A flat binder laid against this site has to satisfy several kinds of chemistry at once. The target offers the exposed edge of a strand, whose backbone wants hydrogen-bonding partners. Around it lie greasy and aromatic side chains, a run of prolines and glycines with little to grip, and a few charged groups that need the right partner or at least not the wrong one.

The target is mannan endo-1,4-beta-mannosidase from Bdelloidea, an enzyme that cuts mannan chains; the sequence here may be one domain of it. Every structure and every verdict below comes from a model judging the interface on a computer, not from an experiment, so whether any of these designs really binds is unknown.

Target sequence: MFVGTNFWYGANLGSNGTGGNRVRLVRELDHLHALGVNNLRVQAGSEGPDTEPWRIVPSMQPSPGMYNVDVLDGLDFLLYEMGKRQMRAVMCLNNFWQWSGGFAQYVAWANGTAITIPYPGSYEQFEVFSAQFYSLTEATELFDNHIRFLLARTNRYTNVPYTNDTTIIY

Starting design, an 80-residue minibinder: MEIIETDDKVTFIFEYDDKEHTLVVDKKTEDATLSVDGKTYEITYDASYEDGKFTSRGFSVDKDGNLDINEKFFEGVLNN

Computed backbone of the complex, before any changes:
Amino acid sequence: MFVGTNFWYGANLGSNGTGGNRVRLVRELDHLHALGVNNLRVQAGSEGPDTEPWRIVPSMQPSPGMYNVDVLDGLDFLLYEMGKRQMRAVMCLNNFWQWSGGFAQYVAWANGTAITIPYPGSYEQFEVFSAQFYSLTEATELFDNHIRFLLARTNRYTNVPYTNDTTIIY
Amino acid sequence: MEIIETDDKVTFIFEYDDKEHTLVVDKKTEDATLSVDGKTYEITYDASYEDGKFTSRGFSVDKDGNLDINEKFFEGVLNN
């Protein structure tokens, strides 16, 4: 039986550093498990500087190819604790959501200057800005690199490669 | 700039923007971490170490003391 909910902040909550709270993470997973929840949608990426407004802090990838070790450890810890409870993780890798950085941040990186992301501005302006992602080769290459990086990862706590981890579903 | 080398690793200690940066590179695997302001970053894709020079998308540093910063791709680390 499939019973799911969202758990967007789980990797940050699992962090071994700033912004982490493993006691709270375990407590929240225990509550969800007791409710019969067996499937969580989790954010498997966050991009851009912590100074950008309306964002999860700390960012997993504040600069292209430079990953906060504590947040990565938090993703590993989250998946480990979910697996102990027979909970599955739907890994959300892409979105238009400013909170995680998302496509807008990849566009800003591809354009290469002190780019002002139009958020919360007009929703149309933000959507048009973010949709440039699909036409910017550098933006799509940076995102592809993130996907490859995650797929190549081995969980520190389970020693299972992400590609072979039964906790993760597509 | 201070450089500490062992059989397996090279460490570059350099200052940028009034902050001390410590880069540790595994010479065999080219795996690298950068520490600054009490935070540690794993450096991945487009990173290499050859002939005493570490090169990545955001910066490069070598044993002659040359440091090149691509601010476009380094700003997020500086502002964390």

In the starting model, the binder's strand 5 runs along the target's strand edge. Binder residues T40, E42 and T44 pair backbone to backbone with the target's V69, Y67 and G65. The binder's C-terminal helix covers the neighboring loop around the target's S63, and its R57 forms a salt bridge with the target's E138. This is the first current lead.

## Design 1: L34W/Y45T

What happens when L34, on the binder's strand 4, becomes tryptophan and Y45, in the loop after strand 5, becomes threonine?

Prediction: L34W/Y45T is less likely to bind than the current lead, by the model, so the lead stays. W34 still rests on the target's M66, as L34 did. Y45 had touched the target's P64, G65, Y67 and N145 and hydrogen-bonded to Q61 and the backbone of G65; T45 keeps only contact with G65. Elsewhere, the binder's E75 now sits close to the target's E52. That pairing of like charges may contribute, though the two edits cannot be separated.

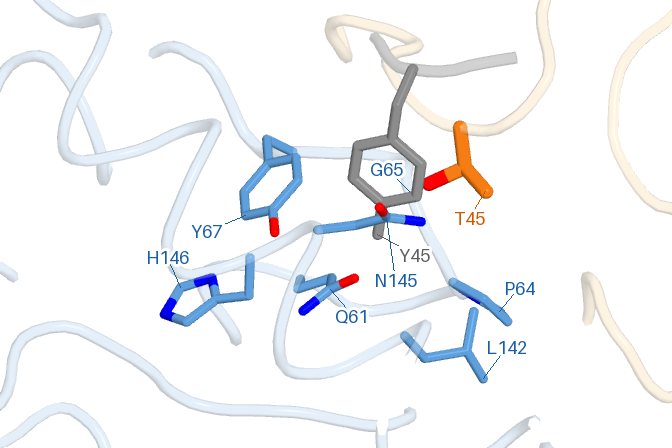
Close-up of Y45T, with the old side chain in gray, the new one in orange and target residues including Q61, G65 and N145 in blue. Throughout, dashed lines are the polar contacts of just the one model drawn; only those that persist from model to model count as bonds in the text.

## Design 2: I43S/F74L

Can the binder do with less grease, with serine for I43 on strand 5 and leucine for F74 on the helix?

Prediction: the calculation disfavors I43S/F74L, and the current lead is unchanged. Both original side chains lie against the target's M66. S43 still touches it, while L74 has only marginal contact there. The binder's T44 also loses its backbone pairing with the target's G65 and its contact with Y67. Serine is smaller and more polar than isoleucine, so it is probably a poorer partner for a greasy methionine, but F74L may share the blame.

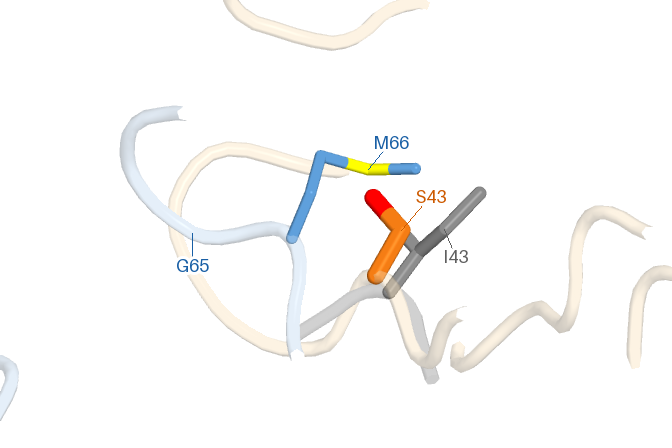
Close-up of I43S beside the target's G65 and M66.

## Design 3: Y41N/K72I

How much depends on the side chains of Y41, on strand 5, and K72, on the helix, if they become asparagine and isoleucine?

Prediction: Y41N/K72I is predicted to bind far worse, and it is not carried forward. In the current lead, Y41 lies against the target's P62, Y67 and N68, while K72 hydrogen-bonds to the backbone of W109 and touches G112. The model cannot place the variant reliably, so its new contacts cannot be read. One plausible reason is that isoleucine has no charge or polar group to replace what lysine offers, but Y41N could matter as much.

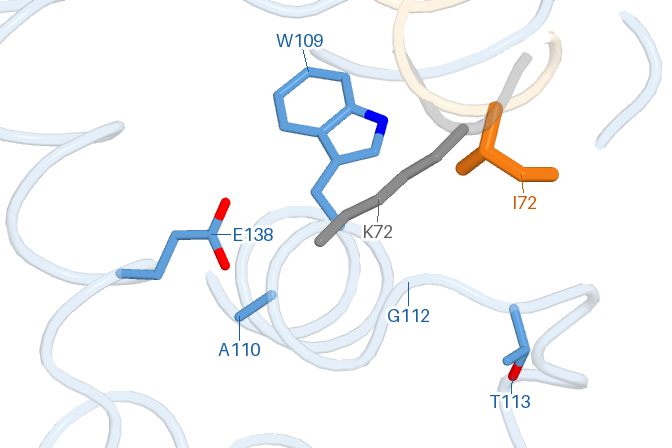
Close-up of K72I, laid onto the earlier design's pose, near the target's W109, G112 and E138.

## Design 4: K39R/Y45D

What if K39, on strand 5, becomes arginine, and the loop residue Y45 becomes aspartate?

Prediction: the predicted effect is positive, and K39R/Y45D becomes the current lead. Neither K39 nor R39 holds a steady contact with the target here. At position 45, the ring's contacts with the target's P64 and Y67 and its hydrogen bond to Q61 disappear. D45 instead touches G65 and N145 and hydrogen-bonds to N145. A compact acidic group may simply suit polar N145, although K39R came along with it.

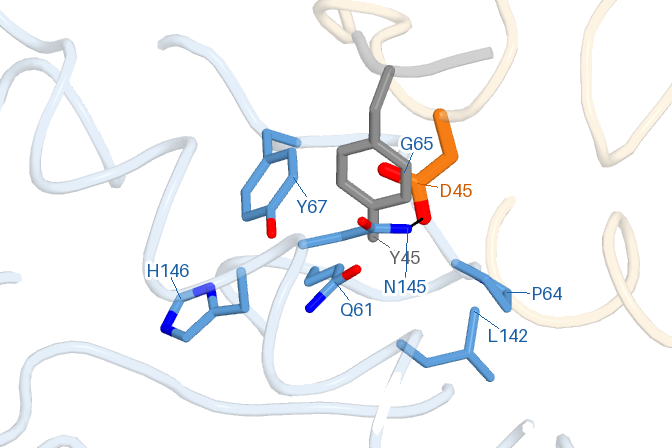
Close-up of Y45D near the target's Q61, G65 and N145.

## Design 5: Y41M/F74R/G76W/V77Y

Can strand 5 take methionine at Y41 while the helix takes arginine at F74, tryptophan at G76 and tyrosine at V77?

Prediction: Y41M/F74R/G76W/V77Y is predicted to bind much more weakly than the current lead, which stays. M41 keeps its predecessor's contacts with the target's P62, M66, Y67 and N68. W76 adds contacts with P49, Q105, W109 and I115, and Y77 adds some with S63 and P64. Against that, R74 loses M66, and the binder's F73 loses both its backbone hydrogen bond to S63 and its contact with W109. A charged arginine is a doubtful substitute for phenylalanine beside M66, but four edits together leave the cause open.

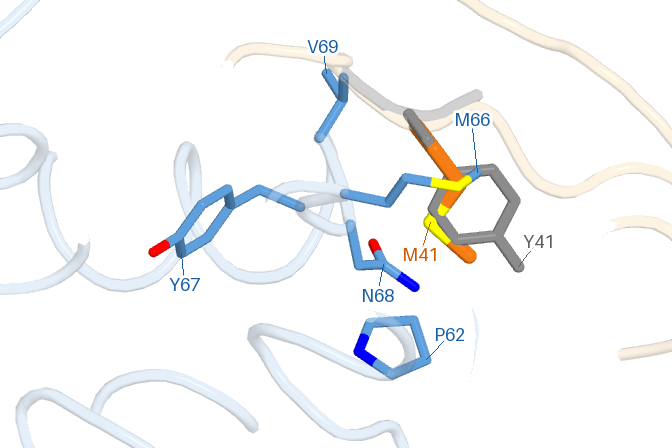
Close-up of Y41M near the target's P62, M66, Y67 and N68.

## Design 6: Y41W/I43S/D45A/F74I

Does a larger ring at Y41 work when I43 becomes serine, D45 alanine and F74 isoleucine?

Prediction: the calculation strongly disfavors Y41W/I43S/D45A/F74I, so the current lead holds. The model gives no trustworthy placement for it. What is at stake is clear from the lead: Y41 covers the target's P62, M66, Y67 and N68, I43 and F74 meet M66, and D45 hydrogen-bonds to N145. Alanine's side chain cannot make that hydrogen bond, which may be part of the loss; the other edits cannot be ruled out.

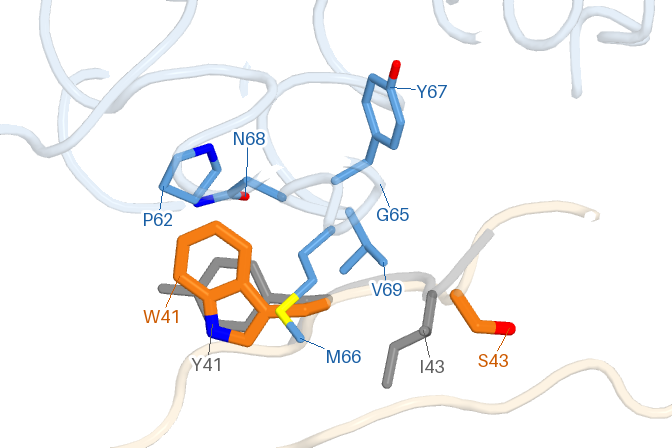
Close-up of Y41W and I43S, laid onto the earlier design's pose, near the target's P62, M66 and Y67.

## Design 7: G58W/G76Y

Is there room for big aromatic side chains at two glycines, G58 in a loop and G76 on the helix?

Prediction: G58W/G76Y is far less likely to bind, by the model, and is dropped. The new rings do find partners: W58 reaches the target's P64 and M66, and Y76 reaches P49. Yet the backbone hydrogen bonds from G76 and V77 to the target's S63 are lost, D45 no longer touches N145, and R57 no longer touches L142. Large side chains where there were none probably disturb the fit around them, though the contacts do not say which one does more harm.

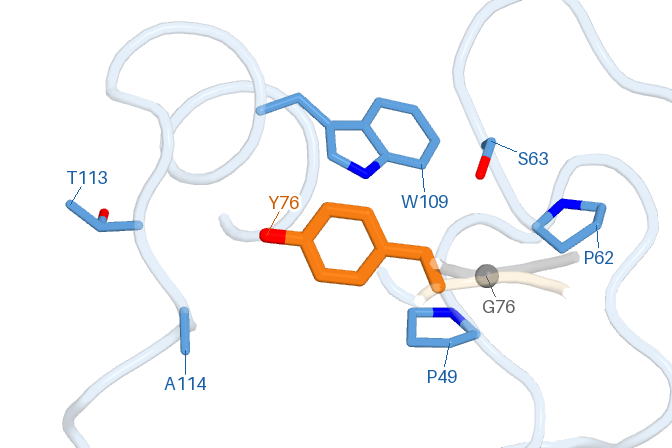
Close-up of G76Y near the target's P49, S63 and W109.

## Design 8: D45Q/V77L

Would a longer, uncharged side chain serve at D45, with V77 on the helix becoming leucine?

Prediction: D45Q/V77L is predicted to bind worse than the current lead, which remains in place. Q45 still touches the target's G65 and N145 but no longer hydrogen-bonds to N145. L77 keeps M66 and gains P62, while the backbone hydrogen bond from position 77 to S63 disappears. The loss of polar bonds at both places may outweigh the added greasy contact.

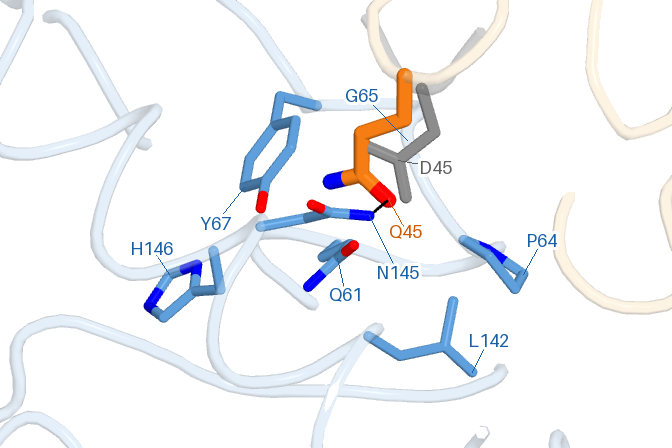
Close-up of D45Q near the target's G65 and N145.

## Design 9: K72D/N79M

What does reversing the charge at K72 do, when N79, near the end of the same helix, becomes methionine?

Prediction: the predicted effect is negative, and the current lead is kept. K72 touches the target's G112; D72 moves to T113, with a new hydrogen bond. M79 gains firmer contact with T51. Meanwhile, the binder's F73 loses W109. The site includes the target's acidic E138, so a negative charge in place of a positive one may be unwelcome, but N79M is not cleared.

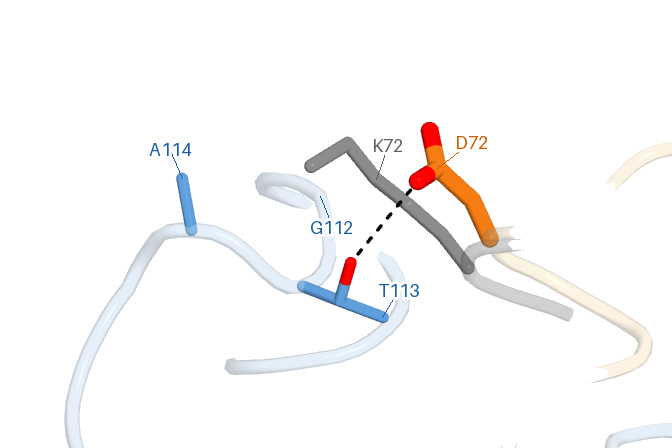
Close-up of K72D near the target's G112 and T113.

## Design 10: E42Y/E75N

Can an aromatic ring replace the acid at E42, on strand 5, while E75 on the helix becomes asparagine?

Prediction: E42Y/E75N is predicted to bind more tightly and becomes the current lead. The backbone pairing between position 42 and the target's Y67 survives. E42's side chain had touched only V69 in this lead; Y42 spreads over Y67, V69 and L72. Position 75 has only slight contact with S63 before and after, and F73 loses its backbone bond to S63. The ring probably suits this greasy, aromatic patch better than a charged group, although E75N may also help.

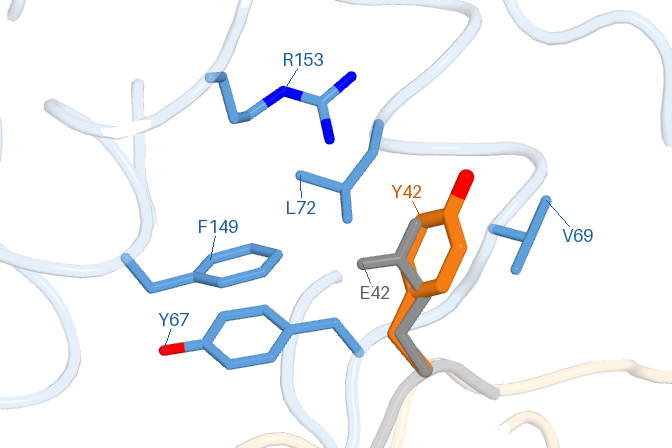
Close-up of E42Y near the target's Y67, V69 and L72.

## Design 11: Y42M/F59Y

Is grease alone enough at Y42, or does the ring matter, when F59 on strand 8 also becomes tyrosine?

Prediction: by the model, Y42M/F59Y is less likely to bind, and the lead does not change. M42 keeps the backbone pairing with the target's Y67 and touches V69 and F149, but its side chain gives up Y67 and L72. Y59 stays on M66, as F59 did. Methionine lacks the flat aromatic face that tyrosine can offer Y67, a likely factor if F59Y is not the cause.

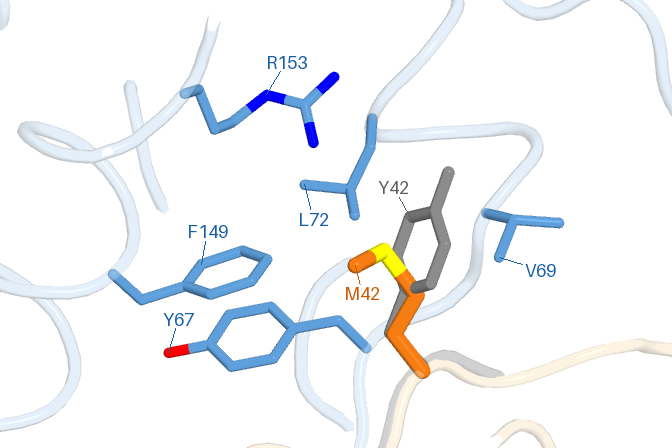
Close-up of Y42M near the target's Y67, V69, L72 and F149.

## Design 12: I43T/R57F

What if I43 becomes threonine and the loop residue R57 swaps its charge for a phenylalanine ring?

Prediction: I43T/R57F is predicted to bind far more weakly than the current lead and goes no further. In the lead, I43 meets the target's M66, while R57 forms a salt bridge with E138 and touches L142. The variant's pose is too uncertain to interpret. Phenylalanine cannot pair with an acid, so losing the charge opposite E138 is a reasonable suspect, alongside I43T.

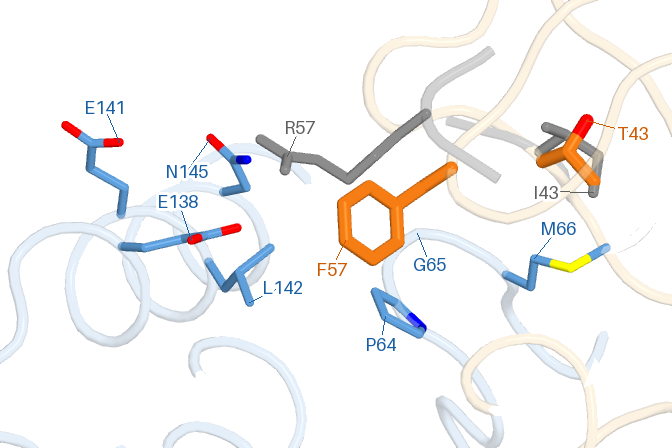
Close-up of R57F and I43T near the target's M66, E138 and L142.

## Design 13: T40I/I43L/F73M/F74L

Can the greasy residues be exchanged for one another, with T40I and I43L on strand 5 and F73M and F74L on the helix?

Prediction: the calculation disfavors T40I/I43L/F73M/F74L, leaving the current lead as it was. Much survives: I40 still pairs with and touches the target's V69, L43 and L74 still meet M66, and M73 even gains W109 and a backbone bond to S63. However, position 74 loses its own backbone bond to S63, Y42 loses Y67, and R39 loses a salt bridge with D50. That lost charge pairing may matter, but no single edit can be blamed.

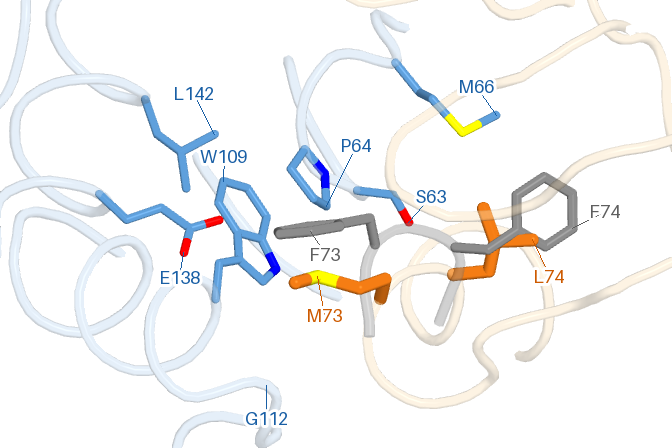
Close-up of F73M and F74L near the target's S63, P64, M66 and W109.

## Design 14: Y41F/R57P

Does Y41 need its hydroxyl, and can proline stand in for R57?

Prediction: Y41F/R57P is predicted to bind worse, so the current lead stays. F41 keeps every target neighbor Y41 had: P62, M66, Y67 and N68. P57 loses the salt bridge with E138 and the contact with L142, and nearby Y42 shifts from Y67, V69 and L72 to F149. The missing positive charge is the plainer explanation, but a role for the hydroxyl remains possible.

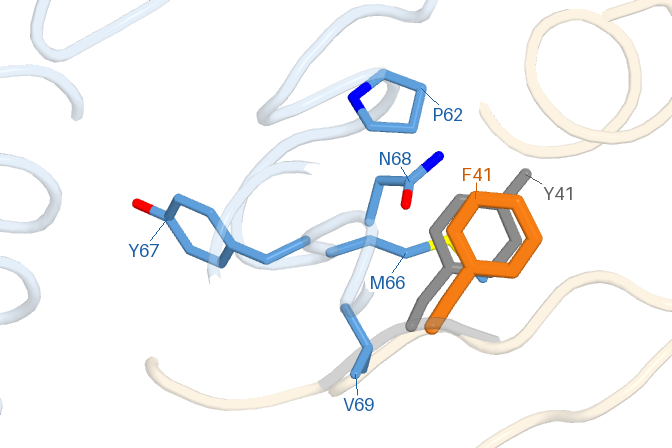
Close-up of Y41F near the target's P62, M66, Y67 and N68.

## Design 15: D37N/E50K/R57K/G58A

What do gentler changes do: D37N in a loop, E50K on strand 6, and R57K and G58A in the loop facing the target's helix?

Prediction: D37N/E50K/R57K/G58A is predicted to bind better and takes over as the current lead. Positions 37 and 50 have no steady target contact before or after. K57 stays on the target's L142, though the salt bridge with E138 is no longer seen, and A58 remains at the margin of M66. F73 regains its backbone bond to S63, while Y42 loses Y67 and F59 loses M66. These contacts do not clearly explain the gain; a less negative binder may suit a site containing the acids D50 and E138.

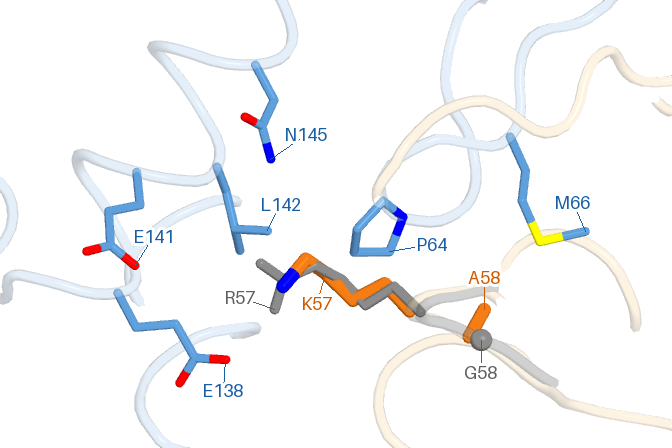
Close-up of R57K and G58A near the target's M66, E138 and L142.

## The final design

This last lead is the best of the run, and it is predicted to bind far better than the starting design. It carries D37N, K39R, E42Y, Y45D, E50K, R57K, G58A and E75N.

Final design: MEIIETDDKVTFIFEYDDKEHTLVVDKKTEDATLSVNGRTYYITDDASYKDGKFTSKAFSVDKDGNLDINEKFFNGVLNN

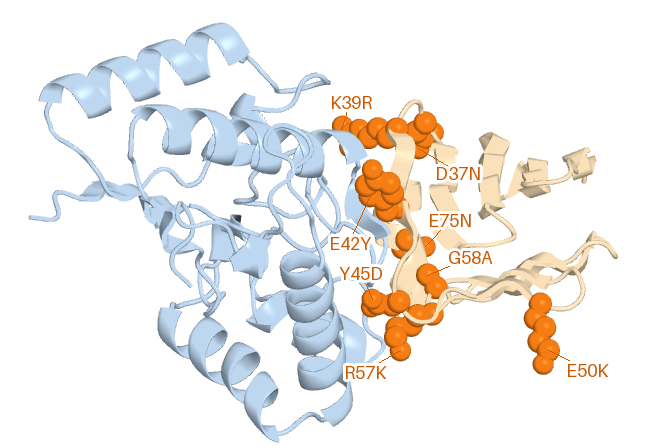
The whole final complex, with the target in pale blue, the binder in pale orange and the side chains that differ from the start as orange spheres.

## What this target wants from a binder

The predictions favor a binder strand that pairs with the target's strand edge through the backbone of positions 40, 42 and 44. Between those, position 41 favors tyrosine over P62, M66, Y67 and N68: asparagine, methionine, tryptophan and phenylalanine all appear in weaker designs, though never alone. Position 42 favors an aromatic ring near V69 and L72, and position 43 favors isoleucine against M66, with serine, threonine and leucine all in losing sets.

At position 45, a short acid that can hydrogen-bond to N145 looks best; threonine, glutamine and alanine did worse in company. Positive charge seems to suit positions 39, 57 and 72, near the target's D50 and E138. In the final model, R39 pairs with D50 and K72 with E138.

On the helix, phenylalanine at 73 and 74 covers P64, W109 and M66, while G76 and V77 offer their backbones to S63. The predictions advise against large side chains at 58 and 76, and against giving up the positive charge at 57 or 72. Because most edits arrived together, these are leanings to test one at a time, not rules.